A loop that mixes oily side chains, hydroxyls and positive charges poses an awkward problem for a binder, which has to cover the greasy parts without leaving polar groups stranded. The site here, on a YD repeat-containing protein from Caenispirillum bisanense, offered such a loop beside a patch of β-strands. All structures and outcomes below are computed predictions, untested by experiment.

The target sequence: MSDTAPPAPVSIAVPAGGCIRHFVTYSGIRLPLKLVTPLEDDQLDNRNTFFRGTFDALDRLVACEKLVYGTVELTHRYAYHGDGTILARAEVTGPDGEIKVIAFDETGAPAAG

The starting 70-residue minibinder: NNYDVAMIENKITGLGPALAIYDKKNDKYYVGPLGPKLRYNAEEVDEKEFKKILKEYKYEPYDVSEEDLQ

Backbone model:
């Protein structure tokens, strides 16, 4: 058991060959989020808000969690077309627990209105 | 002021408001999350994409100084 634990329990399964990384914030307005400004494990205790990204073996972001005071406030889950970087599906869990699902075609265009 | 800025009220990310920024001096367009270092986290987009975003999202003018955008 590691002596360095995240502020909140990790509830998202890490894909085989994947990893978890932590970041200060994100950039842009598109999905998947572009997580930026990496954080080391010893920097997490000093922050009220940060992001936890789960990556697969192809280094693609498959889940993103916003952590505030040790609680996961928002979660994105991502699936991609094949082995590429074009999203097929995004699941956005909002602050009220409301879940929105957005589908994308093979060109990356959203299918849901 | 060299910038026209709009706040985008309809957010697909669930992470709060975003900004659309037109840099009049350099004829460049940016979109990114609302924050004190917006240009650091903003992505440059072309004019066609910028107009598409404004057409697809509710927005309003956002009064911000050049200093706050830096």
């Amino acid at each position: 058991m590691s002596d360095t634990a995240p502020p909140a329990p990790v509830s998202i399964a890490v894909p085989a060959g994947g990893c978890i990384r932590h970041f200060v914030t994100y950039s842009g307005i598109r999905l998947p989020l572009k997580l930026v400004t990496p954080l080391e494990d010893d920097q997490l205790d000093n922050r009220n808000t940060f992001f936890r990204g789960t990556f697969d073996a192809l280094d693609r972001l498959v889940a993103c969690e916003k952590l505030v005071y040790g609680t996961v406030e928002l979660t994105h889950r991502y699936a991609y077309h094949g082995d590429g970087t074009i999203l097929a599906r995004a699941e956005v869990t909002g602050p009220d627990g409301e879940i929105k699902v957005i589908a994308f075609d093979e060109t990356g265009a959203p299918a849901a209105g | 002021n060299n910038y026209d800025v709009a706040m985008i009220e309809n957010k697909i990310t669930g992470l709060g408001p975003a900004l659309a920024i037109y840099d009049k001096k350099n004829d460049k367009y940016y979109v990114g999350p609302l924050g004190p270092k917006l240009r650091y986290n903003a992505e440059e987009v072309d004019e066609k994409e910028f107009k598409k975003i404004l057409k697809e999202y509710k927005y309003e003018p956002y009064d911000v100084s050049e200093e706050d955008l830096q």

Each design added substitutions to the best design so far and was compared with it.

The first design combined G32P and E43A. The binder's strand residue G32 had grazed target G28 and I29, while its loop residue E43 formed a salt bridge with target K34. Predicted affinity was neither raised nor lowered, and neither substitution was kept. The binder shifted, A43 met target S27, and new backbone hydrogen bonds reached target G28 and K100, perhaps offsetting the lost bridge.

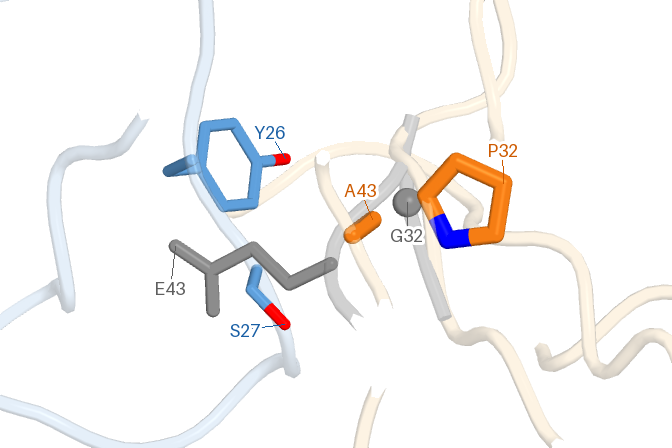
E43A and G32P near target Y26 and S27, with the old binder laid onto the new pose, old side chains in gray, new ones in orange and target residues in blue. In every panel, a dashed line is a polar contact in that particular model; some don't hold up in repeat predictions, and the text doesn't count them.

Next, E43K reversed the charge facing target K34, and V45L enlarged a loop residue with no steady partner. The predicted verdict was worse. The model could not place this binder reliably. Repulsion between the lysines was a plausible cause, though V45L was not tested separately.

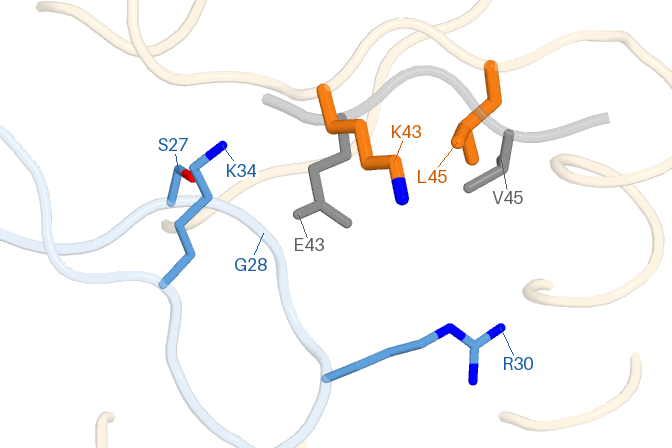
E43K and V45L with target S27, G28, R30 and K34.

E43D shortened the same bridging side chain while keeping its charge. This binder was expected to bind about as avidly as the start, which stayed in place. Aspartate still reached target K34 and also hydrogen-bonded to S27, so either acid seemed to serve.

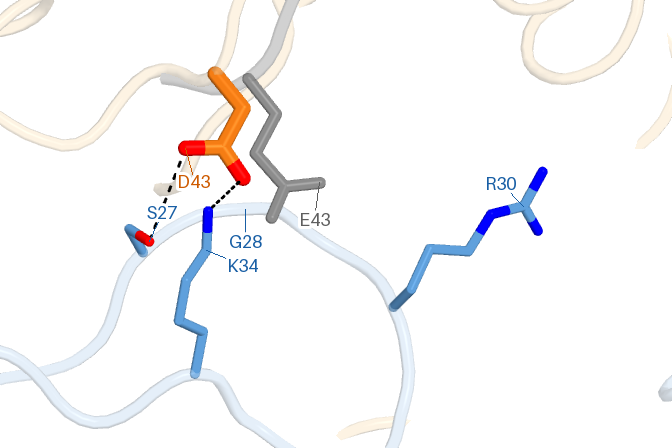
E43D with target S27, G28, R30 and K34.

I12F and G32Y introduced aromatic rings where binder loop residue I12 had brushed target L31 and V92, and G32 had skimmed G28 and I29. The computed consequence was a loss, with no dependable binding mode. Tyrosine may have been too bulky so close to the target loop, but the pair left the cause open.

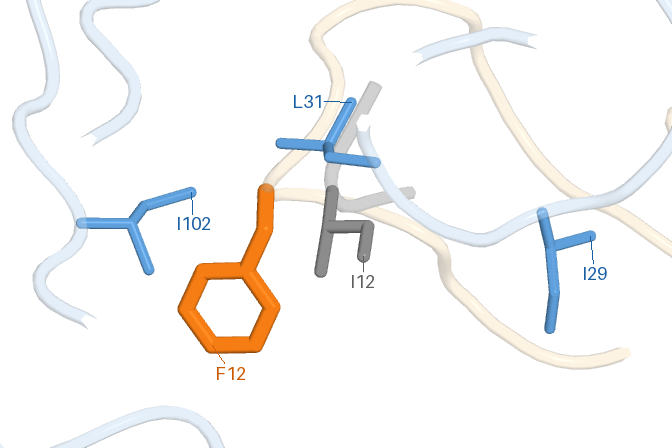
I12F with target I29, L31 and I102.

Then came G32A, P33V and I53H. Beside the lightly engaged G32, binder P33 had rested against target Y26, and helix residue I53 against target I29. Predicted affinity fell, and the complex became uncertain. Losing proline's rigid ring or setting a polar histidine against isoleucine could each have hurt.

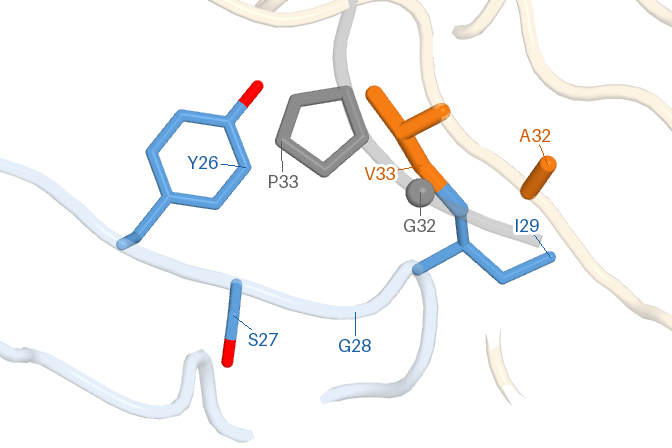
P33V and G32A with target Y26, S27, G28 and I29.

I8Q made a strand residue at the edge of target I29 polar, while E49M removed the helix's salt bridge to target R30. The prediction came out worse, without a trustworthy placement. Either the lost charge pair or the weaker hydrophobic cover could have been responsible.

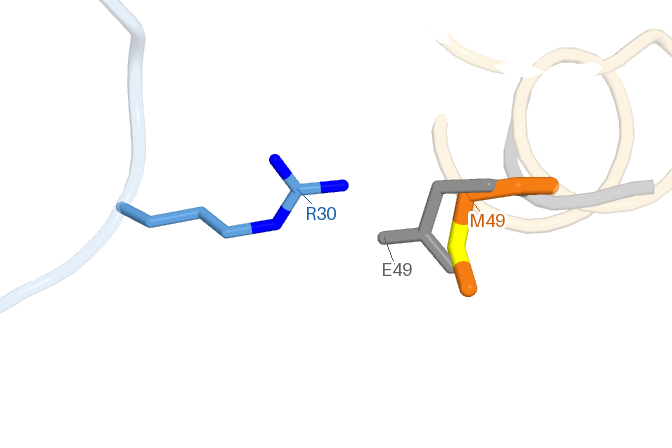
E49M near target R30, with the variant laid onto the earlier design's pose.

N41R and Y57F changed two binder loop residues. N41 had shared a backbone hydrogen bond with target G28, and Y57 had no steady contact. This binder was predicted to bind more avidly and became the best design so far. R41 kept the backbone bond, lay along target T25 and S27, and hydrogen-bonded to T25 and the Y26 backbone. F57 settled against target I29, and binder E43 picked up S27. Arginine's reach and phenylalanine's oily ring may both have helped.

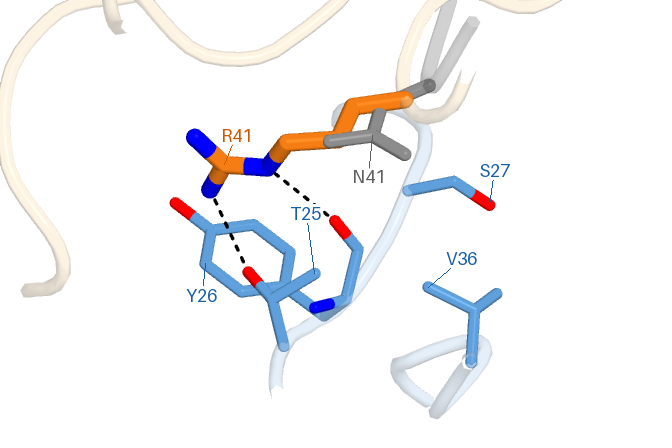
N41R with target T25, Y26, S27 and V36.

Y40Q replaced a loop tyrosine that only brushed target S27. It made no real difference to predicted binding and was dropped. Glutamine found a hydrogen bond to target T37, but such a bond may gain little over one with water.

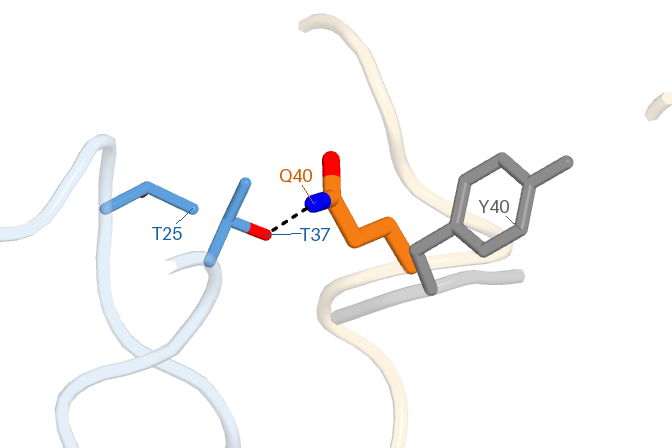
Y40Q with target T25 and T37.

I12F, G32A and E43D were then tried together. By now binder I12 leaned on target L31, G32 still grazed G28 and I29, and E43 engaged S27, G28 and K34. Predicted affinity held level, so none was retained. F12 met target P110 instead, A32 stayed peripheral and D43 kept the salt bridge. Binder L15 traded target F51 for H76, suggesting contacts were rearranged more than improved.

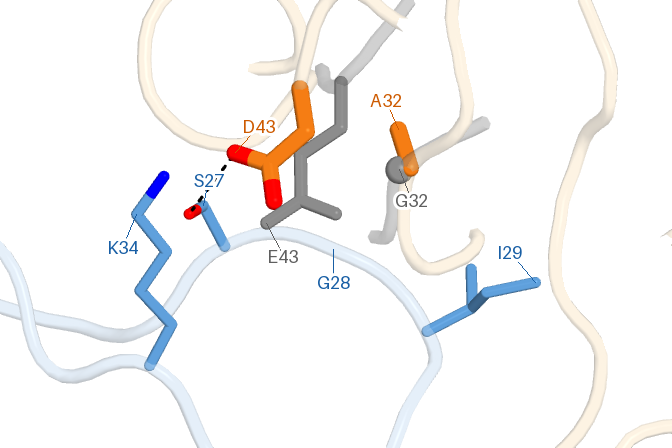
E43D and G32A with target S27, G28, I29 and K34.

A related design paired I12F and E43D, at the same contacts, with A18G, in a strand just within reach of target I29. The computed call was better, and all three were carried forward. F12 now lay against target I102, D43 held S27 and K34, and G18 remained marginal. The ring may have found a better hydrophobic seat, though no single substitution could claim the credit.

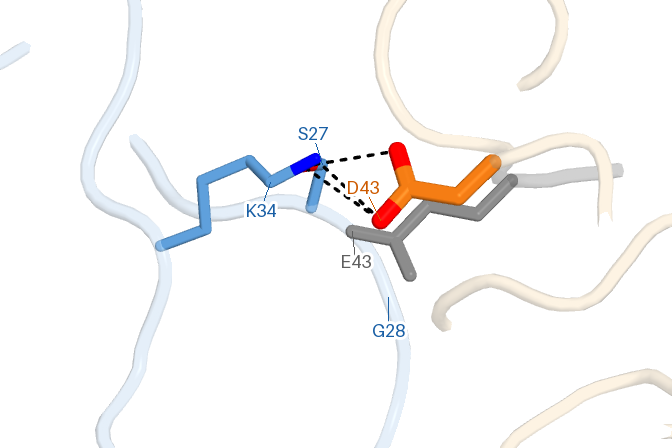
E43D with target S27, G28 and K34.

G32A followed alone, adding a methyl group where glycine had skimmed target G28 and I29. The binder was expected to bind more avidly, and the alanine stayed. It made little contact itself, but its neighbour P33 gained target G28. Alanine may have steadied the strand, a benefit apparently dependent on context, since it had not shown in earlier combinations.

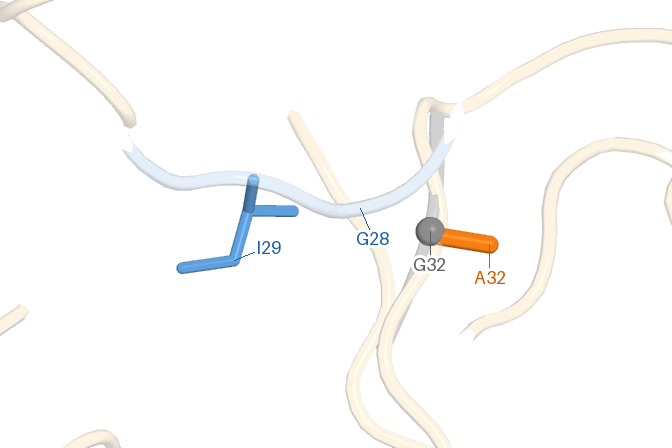
G32A with target G28 and I29.

D43E and F57Y restored two original residues, where D43 had engaged target S27, G28 and K34, and F57 had covered I29. The result was a predicted loss. Y57 still touched I29, and E43 kept S27 and G28 but lost the K34 bridge. Since the two acids had tied earlier, either the new surroundings favored aspartate or tyrosine's hydroxyl carried a cost.

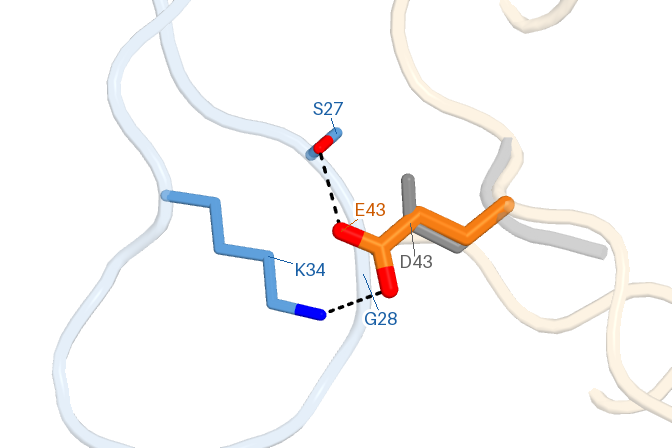
D43E with target S27, G28 and K34.

L15A, D43H and E49K came next. Binder loop residue L15 had nestled among target Y26, L33 and L74, while the two acids paired with target K34 and R30. Predicted affinity dropped sharply, and no reliable complex emerged. Shrinking a hydrophobic anchor while removing both acids probably took away too much, though the costs could not be separated.

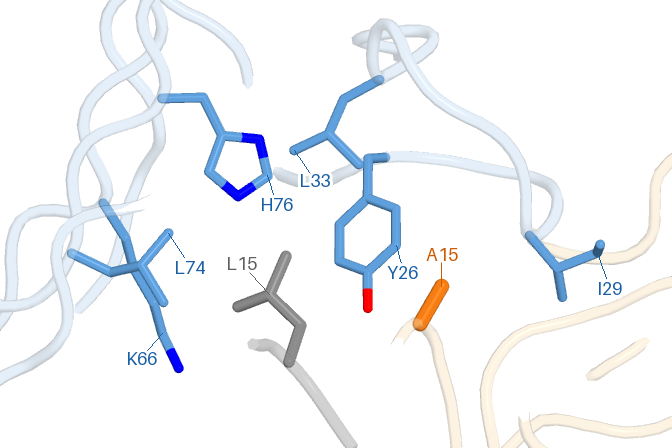
L15A with target Y26, I29, L33, K66, L74 and H76, the variant laid onto the earlier design's pose.

N10D altered a loop residue that hydrogen-bonded to the backbone of target I29, and I53V trimmed a helix residue touching that isoleucine. The prediction was better, and both were kept. D10 had no steady partner, V53 still met I29, and binder T13 gained target L33 while D43 lost G28. These contacts did not readily explain the gain.

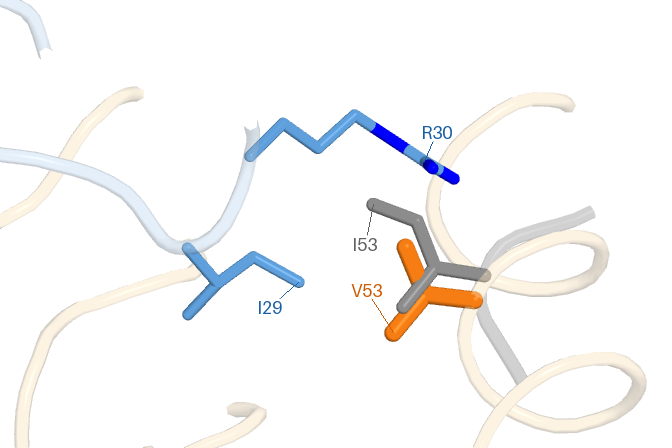
I53V with target I29 and R30.

Y40Q returned in this new setting, where the tyrosine grazed target S27 and V36. The binder was expected to bind about as avidly as the best design so far, so tyrosine stayed. Glutamine touched target T25 and again hydrogen-bonded to T37, apparently another even exchange.

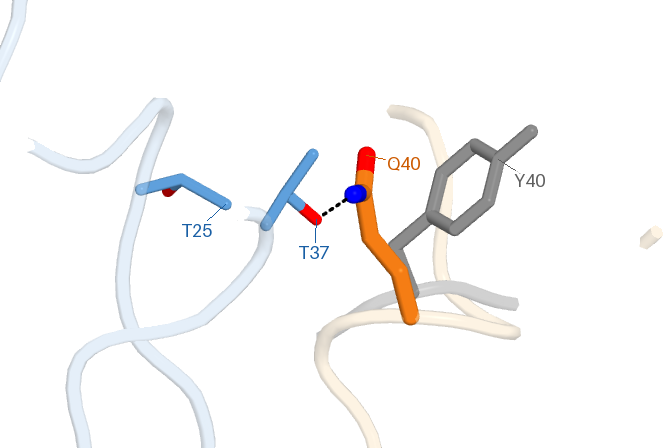
Y40Q with target T25 and T37.

S65D put a charge on a binder loop residue with no steady target contact. Predicted binding was essentially unchanged, and it was not adopted. Aspartate found no partner either, as would be expected away from the interface.

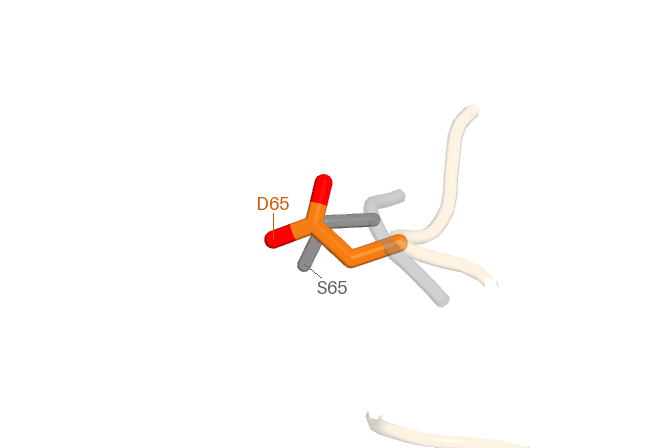
S65D, with no target residue close enough to be drawn.

The best design overall carried N10D, I12F, A18G, G32A, N41R, E43D, I53V and Y57F. It was predicted to bind far better than the start, with a confidently modelled interface.

Its sequence: NNYDVAMIEDKFTGLGPGLAIYDKKNDKYYVAPLGPKLRYRADEVDEKEFKKVLKEFKYEPYDVSEEDLQ

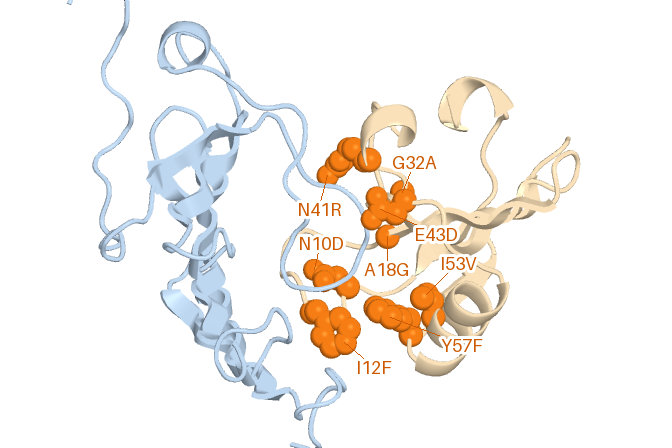
The final complex, with the target in pale blue, the binder in pale orange and the side chains that differ from the start as orange spheres.

For this target, the predictions favored hydrophobic cover supported by well-placed polar groups. Binder I8, V31, V53 and F57 surrounded target I29. Binder L15 sat among target Y26, L33, F51 and L74, F12 reached L31, I102 and P110, and P33 lay against Y26 through G28. The backbones of binder K11 and T13 hydrogen-bonded to target K100 and H76.

The favored polar partners were arginine at binder position 41 for target T25 and the nearby backbone, aspartate at 43 for S27 and K34, and glutamates at 49 and 56 for R30. A small alanine suited position 32, while the changes at 40 and 65 offered nothing. The predictions argued against positive charge facing target K34 or R30, polar replacements around I29, a large ring at binder position 32 and a smaller residue at 15, although each of those warnings came from substitutions made in combination.